A phenylalanine sat on one strand of our target, the lasso peptide biosynthesis B2 protein from a species of Emticicia, in a site built from strands, helices and loops. Facing it was a minibinder of 71 residues. Every structure here was computed, and every change in binding reflects a model's judgement of the interface, with nothing measured.

The target sequence was: MPALRKRLFAEAVCTSAIVKFSLLFMPFNKVSRWLGNRNLQVSETQIPSEKDIYLVETQKALKLCDKYTPWPTECYTQALTAKILLHKRAINSVLYIGFKKGENNHFEGHAWLISQSHVITGHCDFSQYQVHSFFS

The starting binder was: MSAEERIRRYLEEGDYERLMELIVREIGNGGDINHLGLMIAEAYEESKDPDEREELAEILEYIHRAMQAQQ

Predicted complex (target, then binder):
Amino acid sequence: MPALRKRLFAEAVCTSAIVKFSLLFMPFNKVSRWLGNRNLQVSETQIPSEKDIYLVETQKALKLCDKYTPWPTECYTQALTAKILLHKRAINSVLYIGFKKGENNHFEGHAWLISQSHVITGHCDFSQYQVHSFFS
Amino acid sequence: MSAEERIRRYLEEGDYERLMELIVREIGNGGDINHLGLMIAEAYEESKDPDEREELAEILEYIHRAMQAQQ
């Protein structure tokens, strides 16, 4: 437990820095290759029960990373970081990107990651958003 | 011709390359990113063409990332 938590936290810090740096300099379509297949429905393979711990610990690692790093981790960075961490463990996930038109003529975008019916990052009232892109 | 009028024209013509270039330019010149996002979002909601929707989704993603970079 403590060793896994420390390892995932370290991976989250390093991966989020790499993701954040990459998004400053790379076109999104190149970054999307890290996200998998754009807008393609892929059947989610059920993972062995012993891997369930990675879902929970990845959530915690991203929260710790956001709390204890000096750089802001916006929803894009968090979702992509979590997807990479789970991918390393052969755990499929879907990254969603959507928008909503809020009150006062406000445009708001959001990104979130779902794996095995769990919201890994970006939890919110998803019914308010129209999904325009997803990556399996 | 205003940026808004050019956006509508490019949407009508289906010229998504020029539309993206215009969006990038307007954001770089300090344009109203929120308004740009609303215009493209409305076009996306009204479109029934899957290829058009994919093009508009790429522009929406750009606008979303630009908004986050300014925060």
């Amino acid at each position: 437990m403590p060793a896994l938590r420390k390892r995932l936290f370290a991976e989250a810090v390093c991966t989020s820095a790499i993701v954040k740096f990459s998004l400053l300099f790379m076109p999104f379509n190149k970054v999307s290759r890290w996200l998998g297949n754009r807008n393609l429905q892929v059947s989610e393979t059920q993972i062995p029960s012993e891997k369930d711990i990675y879902l929970v610990e990845t959530q915690k690692a991203l929260k710790l990373c956001d709390k204890y790093t000096p750089w802001p981790t916006e929803c894009y960075t968090q979702a992509l970081t979590a997807k990479i961490l789970l991918h390393k463990r052969a755990i499929n996930s879907v990254l969603y990107i959507g928008f909503k038109k809020g009150e006062n003529n406000h445009f708001e975008g959001h990104a979130w990651l779902i794996s095995q019916s769990h919201v890994i990052t970006g939890h919110c009232d998803f019914s308010q958003y129209q999904v325009h892109s997803f990556f399996s | 011709m205003s940026a808004e009028e050019r956006i509508r024209r490019y949407l009508e013509e289906g010229d998504y390359e020029r539309l993206m270039e215009l969006i990038v330019r307007e954001i770089g010149n300090g344009g109203d990113i929120n308004h740009l996002g609303l215009m493209i979002a409305e076009a996306y909601e009204e479109s029934k063409d899957p290829d058009e929707r994919e093009e508009l989704a790429e522009i929406l993603e750009y606008i979303h990332r630009a908004m986050q970079a300014q925060q």

That phenylalanine was the target's Phe107, and the binder approached it with its third and fourth helices. Each design edited the best binder so far, which I'll call the template.

## Positions 41 and 58

We began with Ala41 to Leu in helix 3 and Glu58 to His in helix 4. Ala41 had rested on the target's Phe99 and Phe107, and Glu58 on its Arg38. The predicted interface was better, and this became the template.

Leu41 kept Phe107 and traded Phe99 for Lys100 and Lys101, while His58 added the target's Asn29. The binder's Ile63 also picked up Phe107. Leucine's longer reach may have helped, but we cannot credit either edit alone.

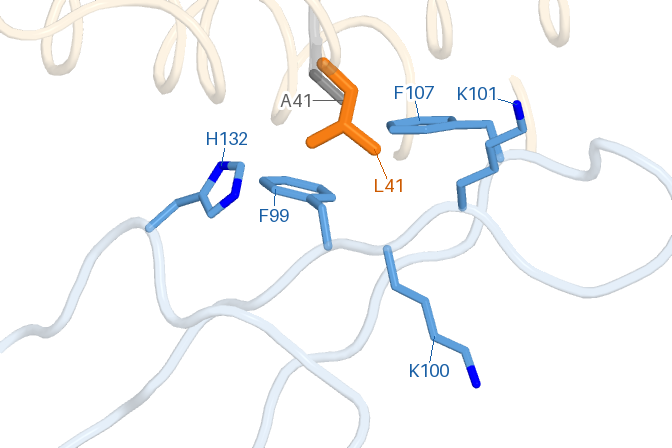
Ala41 to Leu, with the old side chain gray, the new one orange, and target residues including Lys100, Lys101 and Phe107 blue. Here and below, any dashes link polar atoms that lie close in one sampled model; the discussion ignores those that don't recur across predictions.

## Positions 37 and 38

Next came Gly37 to Asn and Leu38 to Tyr, in helix 3. The glycine had grazed the target's Phe107, and the leucine lay against Lys101, Asn105 and Phe107. This mutant was expected to bind far less avidly than the template.

The model could not place it reliably. Both edits added bulk near Phe107, so crowding by either was plausible.

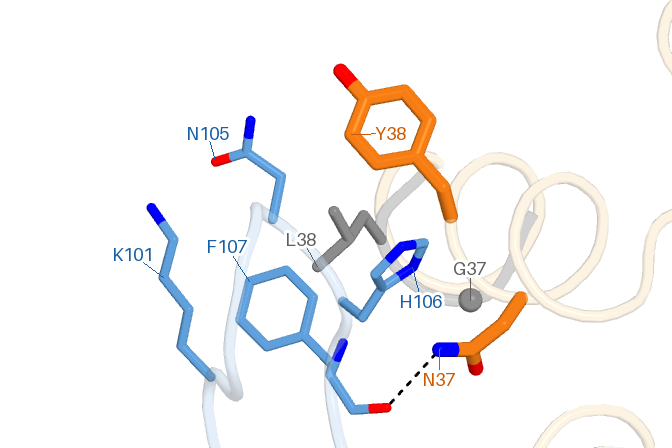
Gly37 to Asn and Leu38 to Tyr, with the target's Lys101, Asn105, His106 and Phe107.

## Position 64

Here we changed His64 to Trp, in helix 4. The histidine had hydrogen-bonded to the target's Tyr76 and Gly109 backbone, and also touched Phe99 and Phe107. Predicted affinity was similar, and the template stayed.

Tryptophan gave up both hydrogen bonds and Phe107, but spread onto the target's Cys75, Ile97, His110 and Ala111. The broader packing perhaps made up for those losses.

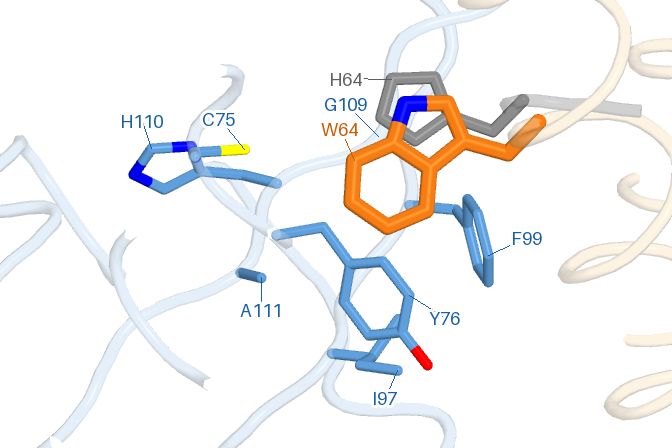
His64 to Trp, with target residues including Cys75, Tyr76, Ile97, Phe99 and His110.

## Positions 61 and 64

This design paired Glu61 to Asp with His64 to Phe. Beside the hydrogen-bonding histidine, Glu61 had formed a salt bridge with the target's Arg38, hydrogen-bonded to Ser133, and lain against Phe28, Ile97 and Phe99. Modelled binding seemed far weaker than the template's.

Asp61, one carbon shorter, held only a hydrogen bond to the target's Tyr76. Phe64 kept histidine's packing, but its ring could not hydrogen-bond. Either loss might have been responsible.

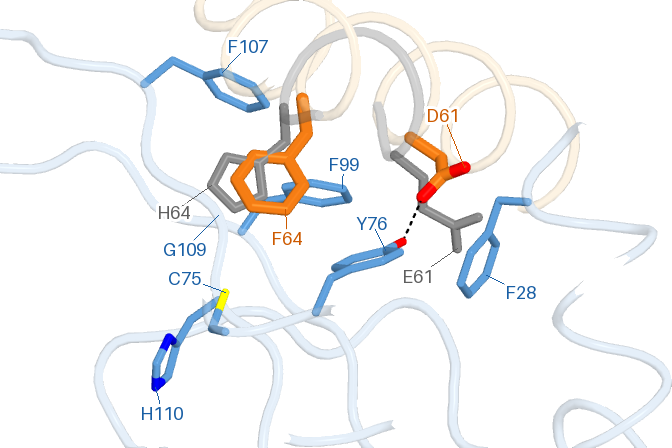
Glu61 to Asp and His64 to Phe, with target residues including Phe28, Tyr76, Phe99 and Gly109.

## Positions 44 and 63

We then tried Tyr44 to Asp in helix 3 and Ile63 to Lys in helix 4. These had touched the target's His132 and Phe107, respectively. The computed interface was far worse than the template's.

No dependable pose emerged. Each edit put a charge where a largely nonpolar side chain had met a ring, and burying charge is costly, which may explain the result.

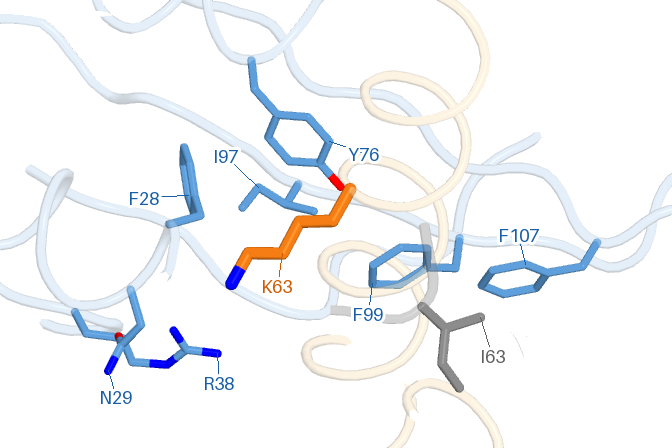
Ile63 to Lys, laid onto the earlier design's pose, with target residues including Phe99 and Phe107.

## Position 64 again

Now we made His64 to Tyr, replacing the ring that bonded to the target's Tyr76 and Gly109. The prediction was that it should bind far less avidly than the template.

Tyr64 lost both hydrogen bonds and Phe107, adding only the target's His110. It apparently paid the same price as tryptophan without the extensive packing in return.

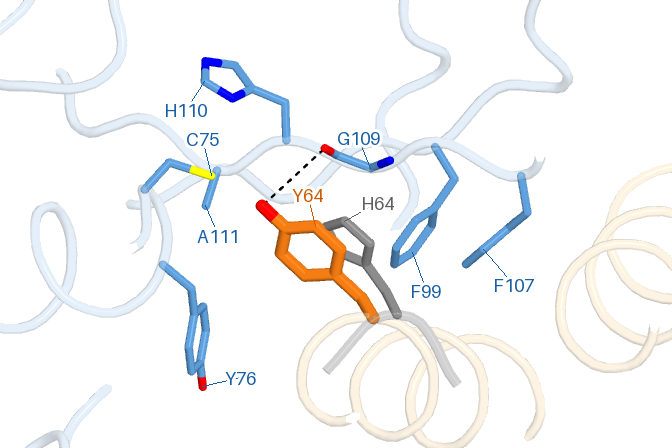
His64 to Tyr, with target residues including Tyr76, Phe99, Gly109 and His110.

## Position 37

The next edit was Gly37 to Leu, where the binder just brushed the target's Phe107. Against the template, predicted affinity was much lower.

The binder found no settled position. Glycine has no side chain, and probably let helix 3 approach more closely than leucine could.

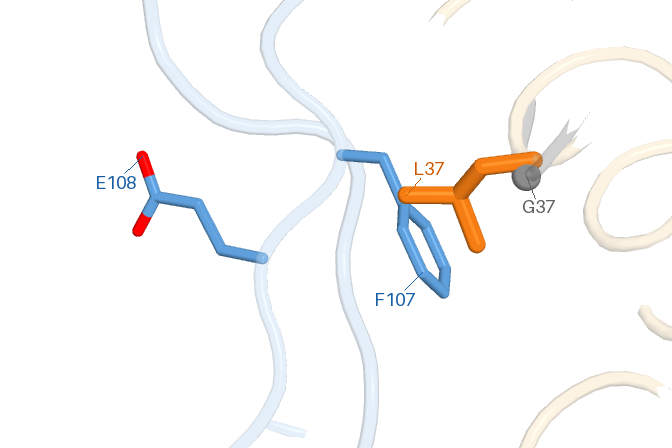
Gly37 to Leu, laid onto the earlier design's pose, with the target's Phe107 and Glu108.

## Position 34

In helix 3 we changed Asn34 to Thr. The asparagine had hydrogen-bonded to the target's backbone at Asn105 and Phe107, and leaned on His106. Binding strength looked far lower in the model.

The pose became uncertain. An amide can donate and accept hydrogen bonds along a strand edge, and the shorter, branched threonine probably could not reach both partners.

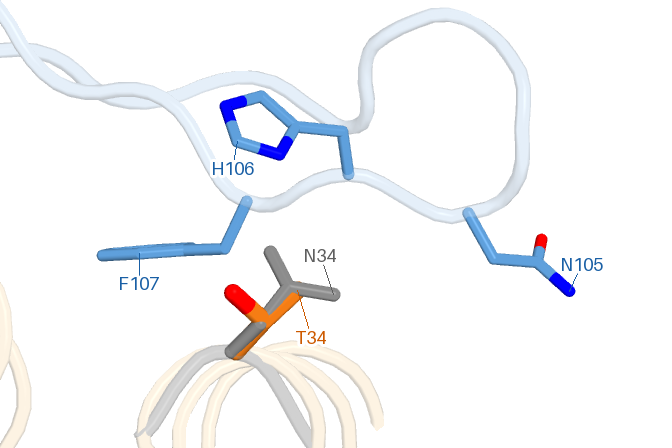
Asn34 to Thr, with the target's Asn105, His106 and Phe107.

## Position 37 again

With Gly37 to Ala, we added one methyl group where glycine skimmed the target's Phe107. The predicted interface was worse than the template's.

Ala37 did pack against Phe107, but the binder's Ile63 lost its contact with that ring. Even a methyl seemed to disturb the fit, though less than leucine had.

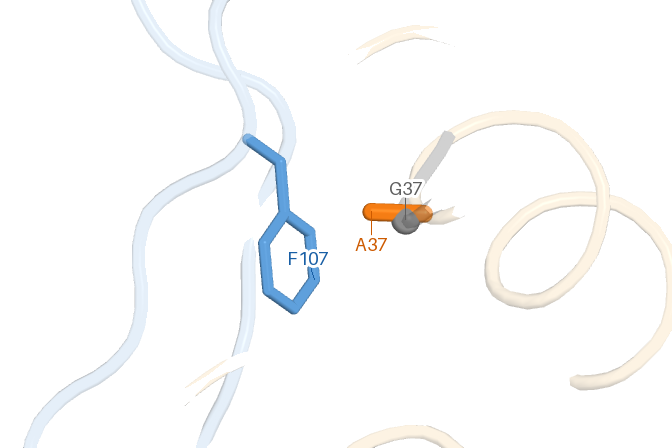
Gly37 to Ala, with the target's Phe107.

## Positions 13 and 41

This design combined Glu13 to Asn, in helix 1, with Leu41 to Phe. Glu13 had no lasting target contact, while Leu41 met the target's Lys100, Lys101 and Phe107. The mutant was predicted to bind much less avidly.

Asn13 stayed off the interface. Phe41 added the target's Phe99, but the binder's Glu61 lost Phe99 and Ser133, and His64 lost Phe107. The larger ring may have displaced helix 4, although an indirect effect of Asn13 remained possible.

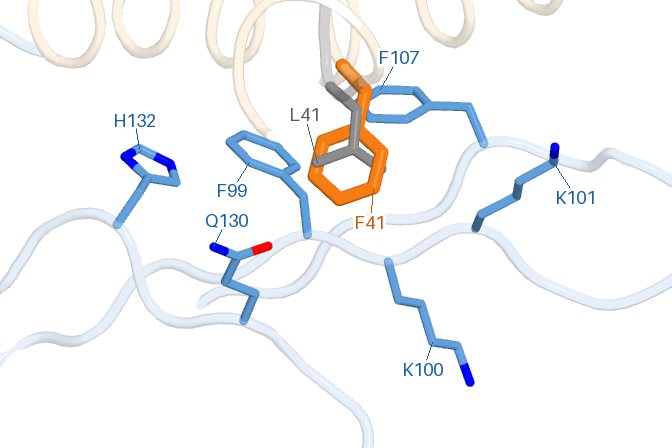
Leu41 to Phe, with target residues including Phe99, Lys100, Lys101 and Phe107.

## Position 38

We next made Leu38 to Arg, where the binder nestled against the target's Lys101, Asn105 and Phe107. Computed affinity was far below the template's.

No reliable complex formed in the model. Arginine's length and its positive charge near Lys101 probably both suited this spot poorly.

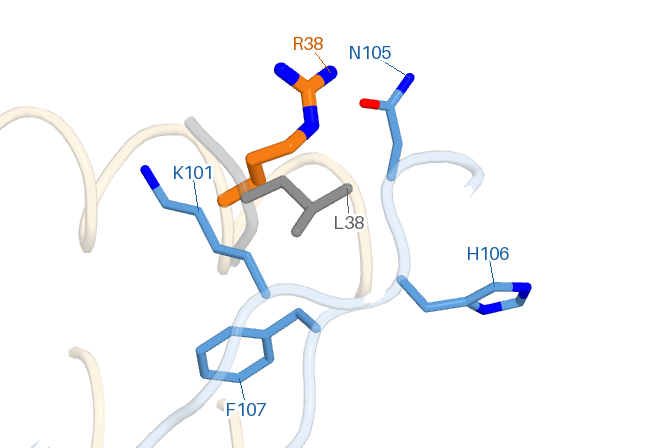
The binder's Leu38 to Arg, with the target's Lys101, Asn105, His106 and Phe107.

## Another edit at 64

His64 to Ser removed the ring that touched the target's Tyr76, Phe99, Phe107 and Gly109. Predicted binding strength seemed far lower than the template's.

Serine kept both hydrogen bonds but lost Phe99, and the binder's Glu61 let go of the target's Arg38 and Ser133. Hydrogen bonds alone were apparently insufficient. Histidine offered both bonds and bulk, and only tryptophan's wide contact had matched it.

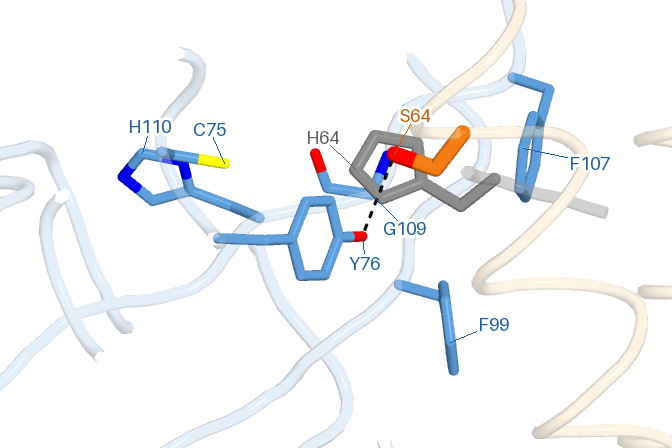
His64 to Ser, with target residues including Tyr76, Phe99, Phe107 and Gly109.

## Positions 41 and 61

Here we paired Leu41 to Ala with Glu61 to Asp. Leucine had reached the target's Lys100, Lys101 and Phe107, and glutamate's partners included Arg38 and Ser133. The modelled interface was much worse than the template's.

Ala41 returned to Phe99 and Phe107. Asp61 hydrogen-bonded to the target's Tyr76 and His132, but again lacked the salt bridge. Both designs with Asp61 fared badly, suggesting that length mattered, though neither tested it alone.

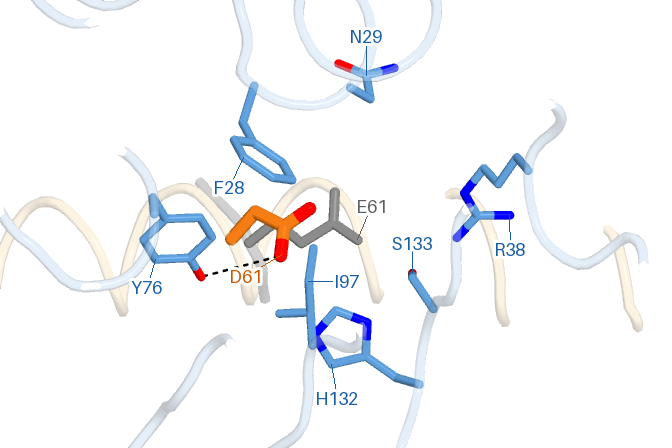
Glu61 to Asp, with target residues including Arg38, Tyr76, His132 and Ser133.

## Positions 37 and 67

Then came Gly37 to Phe and, in helix 4, Met67 to Tyr. The glycine had lightly touched the target's Phe107, and the methionine packed against it. By prediction, this mutant should bind far less avidly.

Its placement was unreliable. Given the other edits at 37, phenylalanine there could have been enough, so we learned little about Tyr67.

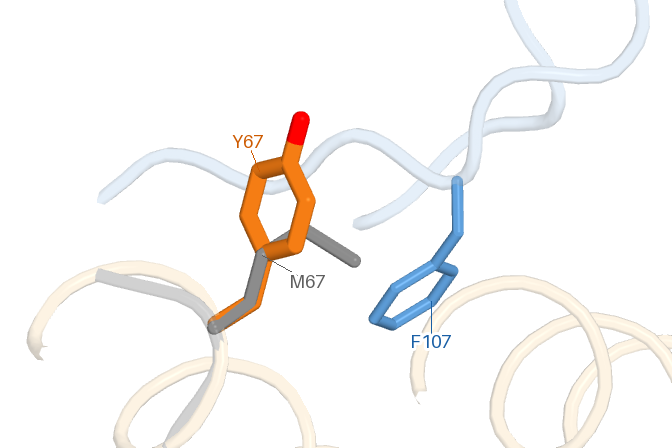
Met67 to Tyr, laid onto the earlier design's pose, with the target's Phe107.

## Position 67

On its own, we tried Met67 to Gln, replacing a side chain that rested on the target's Phe107. Predicted affinity was about the same, and we kept the template.

Gln67 hydrogen-bonded to that residue's backbone instead, seemingly an even exchange for the lost packing.

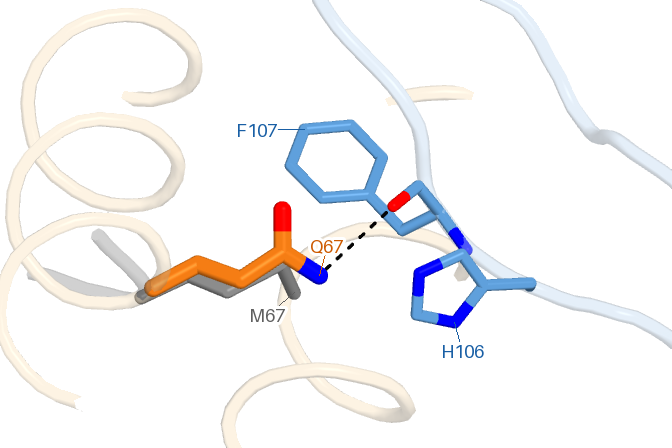
Met67 to Gln, with the target's His106 and Phe107.

## Position 45

Glu45 to Gln removed a charge from helix 3, at a residue only just in contact with the target's Gln130. Modelled binding seemed weaker than the template's.

Gln45 made the same faint contact, so the contacts did not explain the drop.

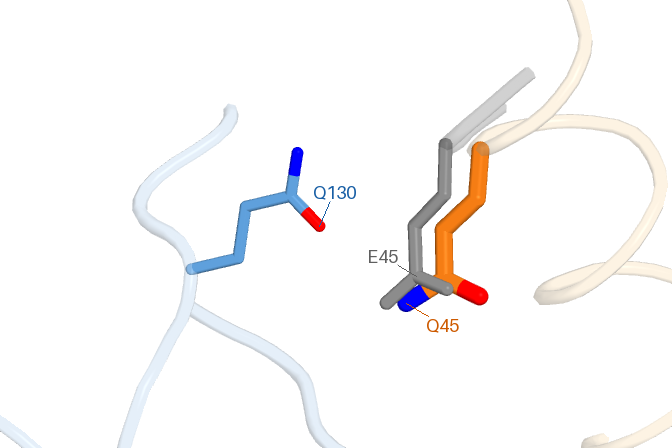
Glu45 to Gln, with the target's Gln130.

## Position 58

We also made His58 to Met, where the histidine lay against the target's Asn29 and Arg38. The predicted interface was better, and this became the template.

Met58 kept both partners, while the binder's Leu41 gained the target's His132 and the binder's Glu54 gained Arg38. A flexible, nonpolar chain may have fitted along the arginine better than a rigid ring.

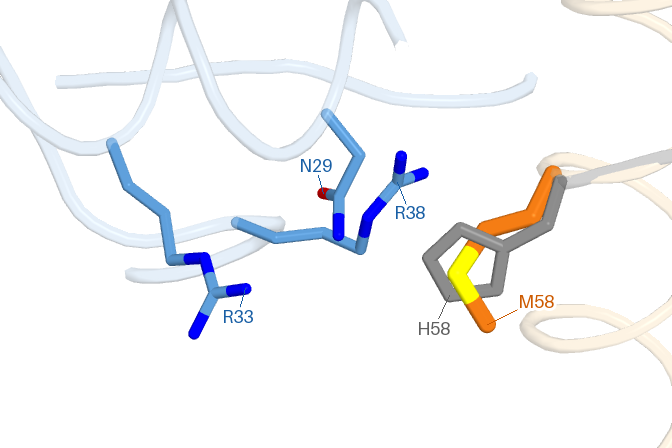
His58 to Met, with the target's Asn29, Arg33 and Arg38.

## What the target wanted

That design was the best overall. It carried Ala41 to Leu and Glu58 to Met, and its confidently predicted interface was far better than the starting one.

Its sequence was: MSAEERIRRYLEEGDYERLMELIVREIGNGGDINHLGLMILEAYEESKDPDEREELAMILEYIHRAMQAQQ

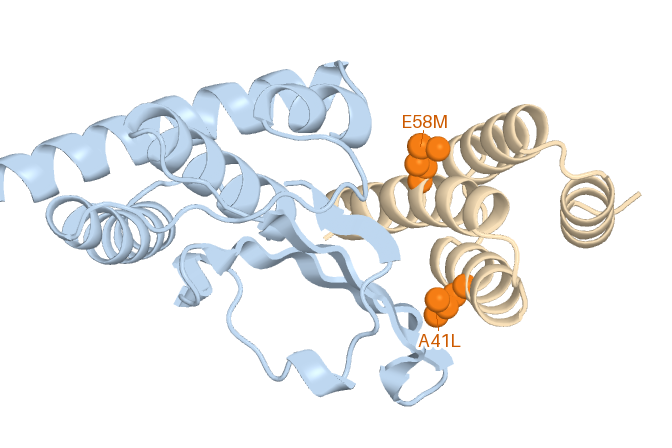
The whole final complex, with the target pale blue, the binder pale orange, and side chains that differ from the start as orange spheres.

The predictions favored a close fit around the target's Phe107. On helix 3, that meant Asn34 bonding to the backbone, glycine at 37 and leucine at 38. Leu41 and the ring-facing Tyr44 and Ile63 also belonged to the favored interface, though none was tested alone.

On helix 4, they favored methionine over histidine at 58 and, less certainly, a full-length Glu61 reaching the target's Arg38 and Ser133. Position 64 needed histidine's mix of hydrogen bonds and packing, or tryptophan's breadth, while 67 accepted methionine or glutamine.

They argued against any side chain tried at 37, threonine at 34, arginine at 38, glutamine at 45, and serine or tyrosine at 64. From paired edits only, they also cautioned against phenylalanine at 41, aspartate at 61, and charges at 44 and 63.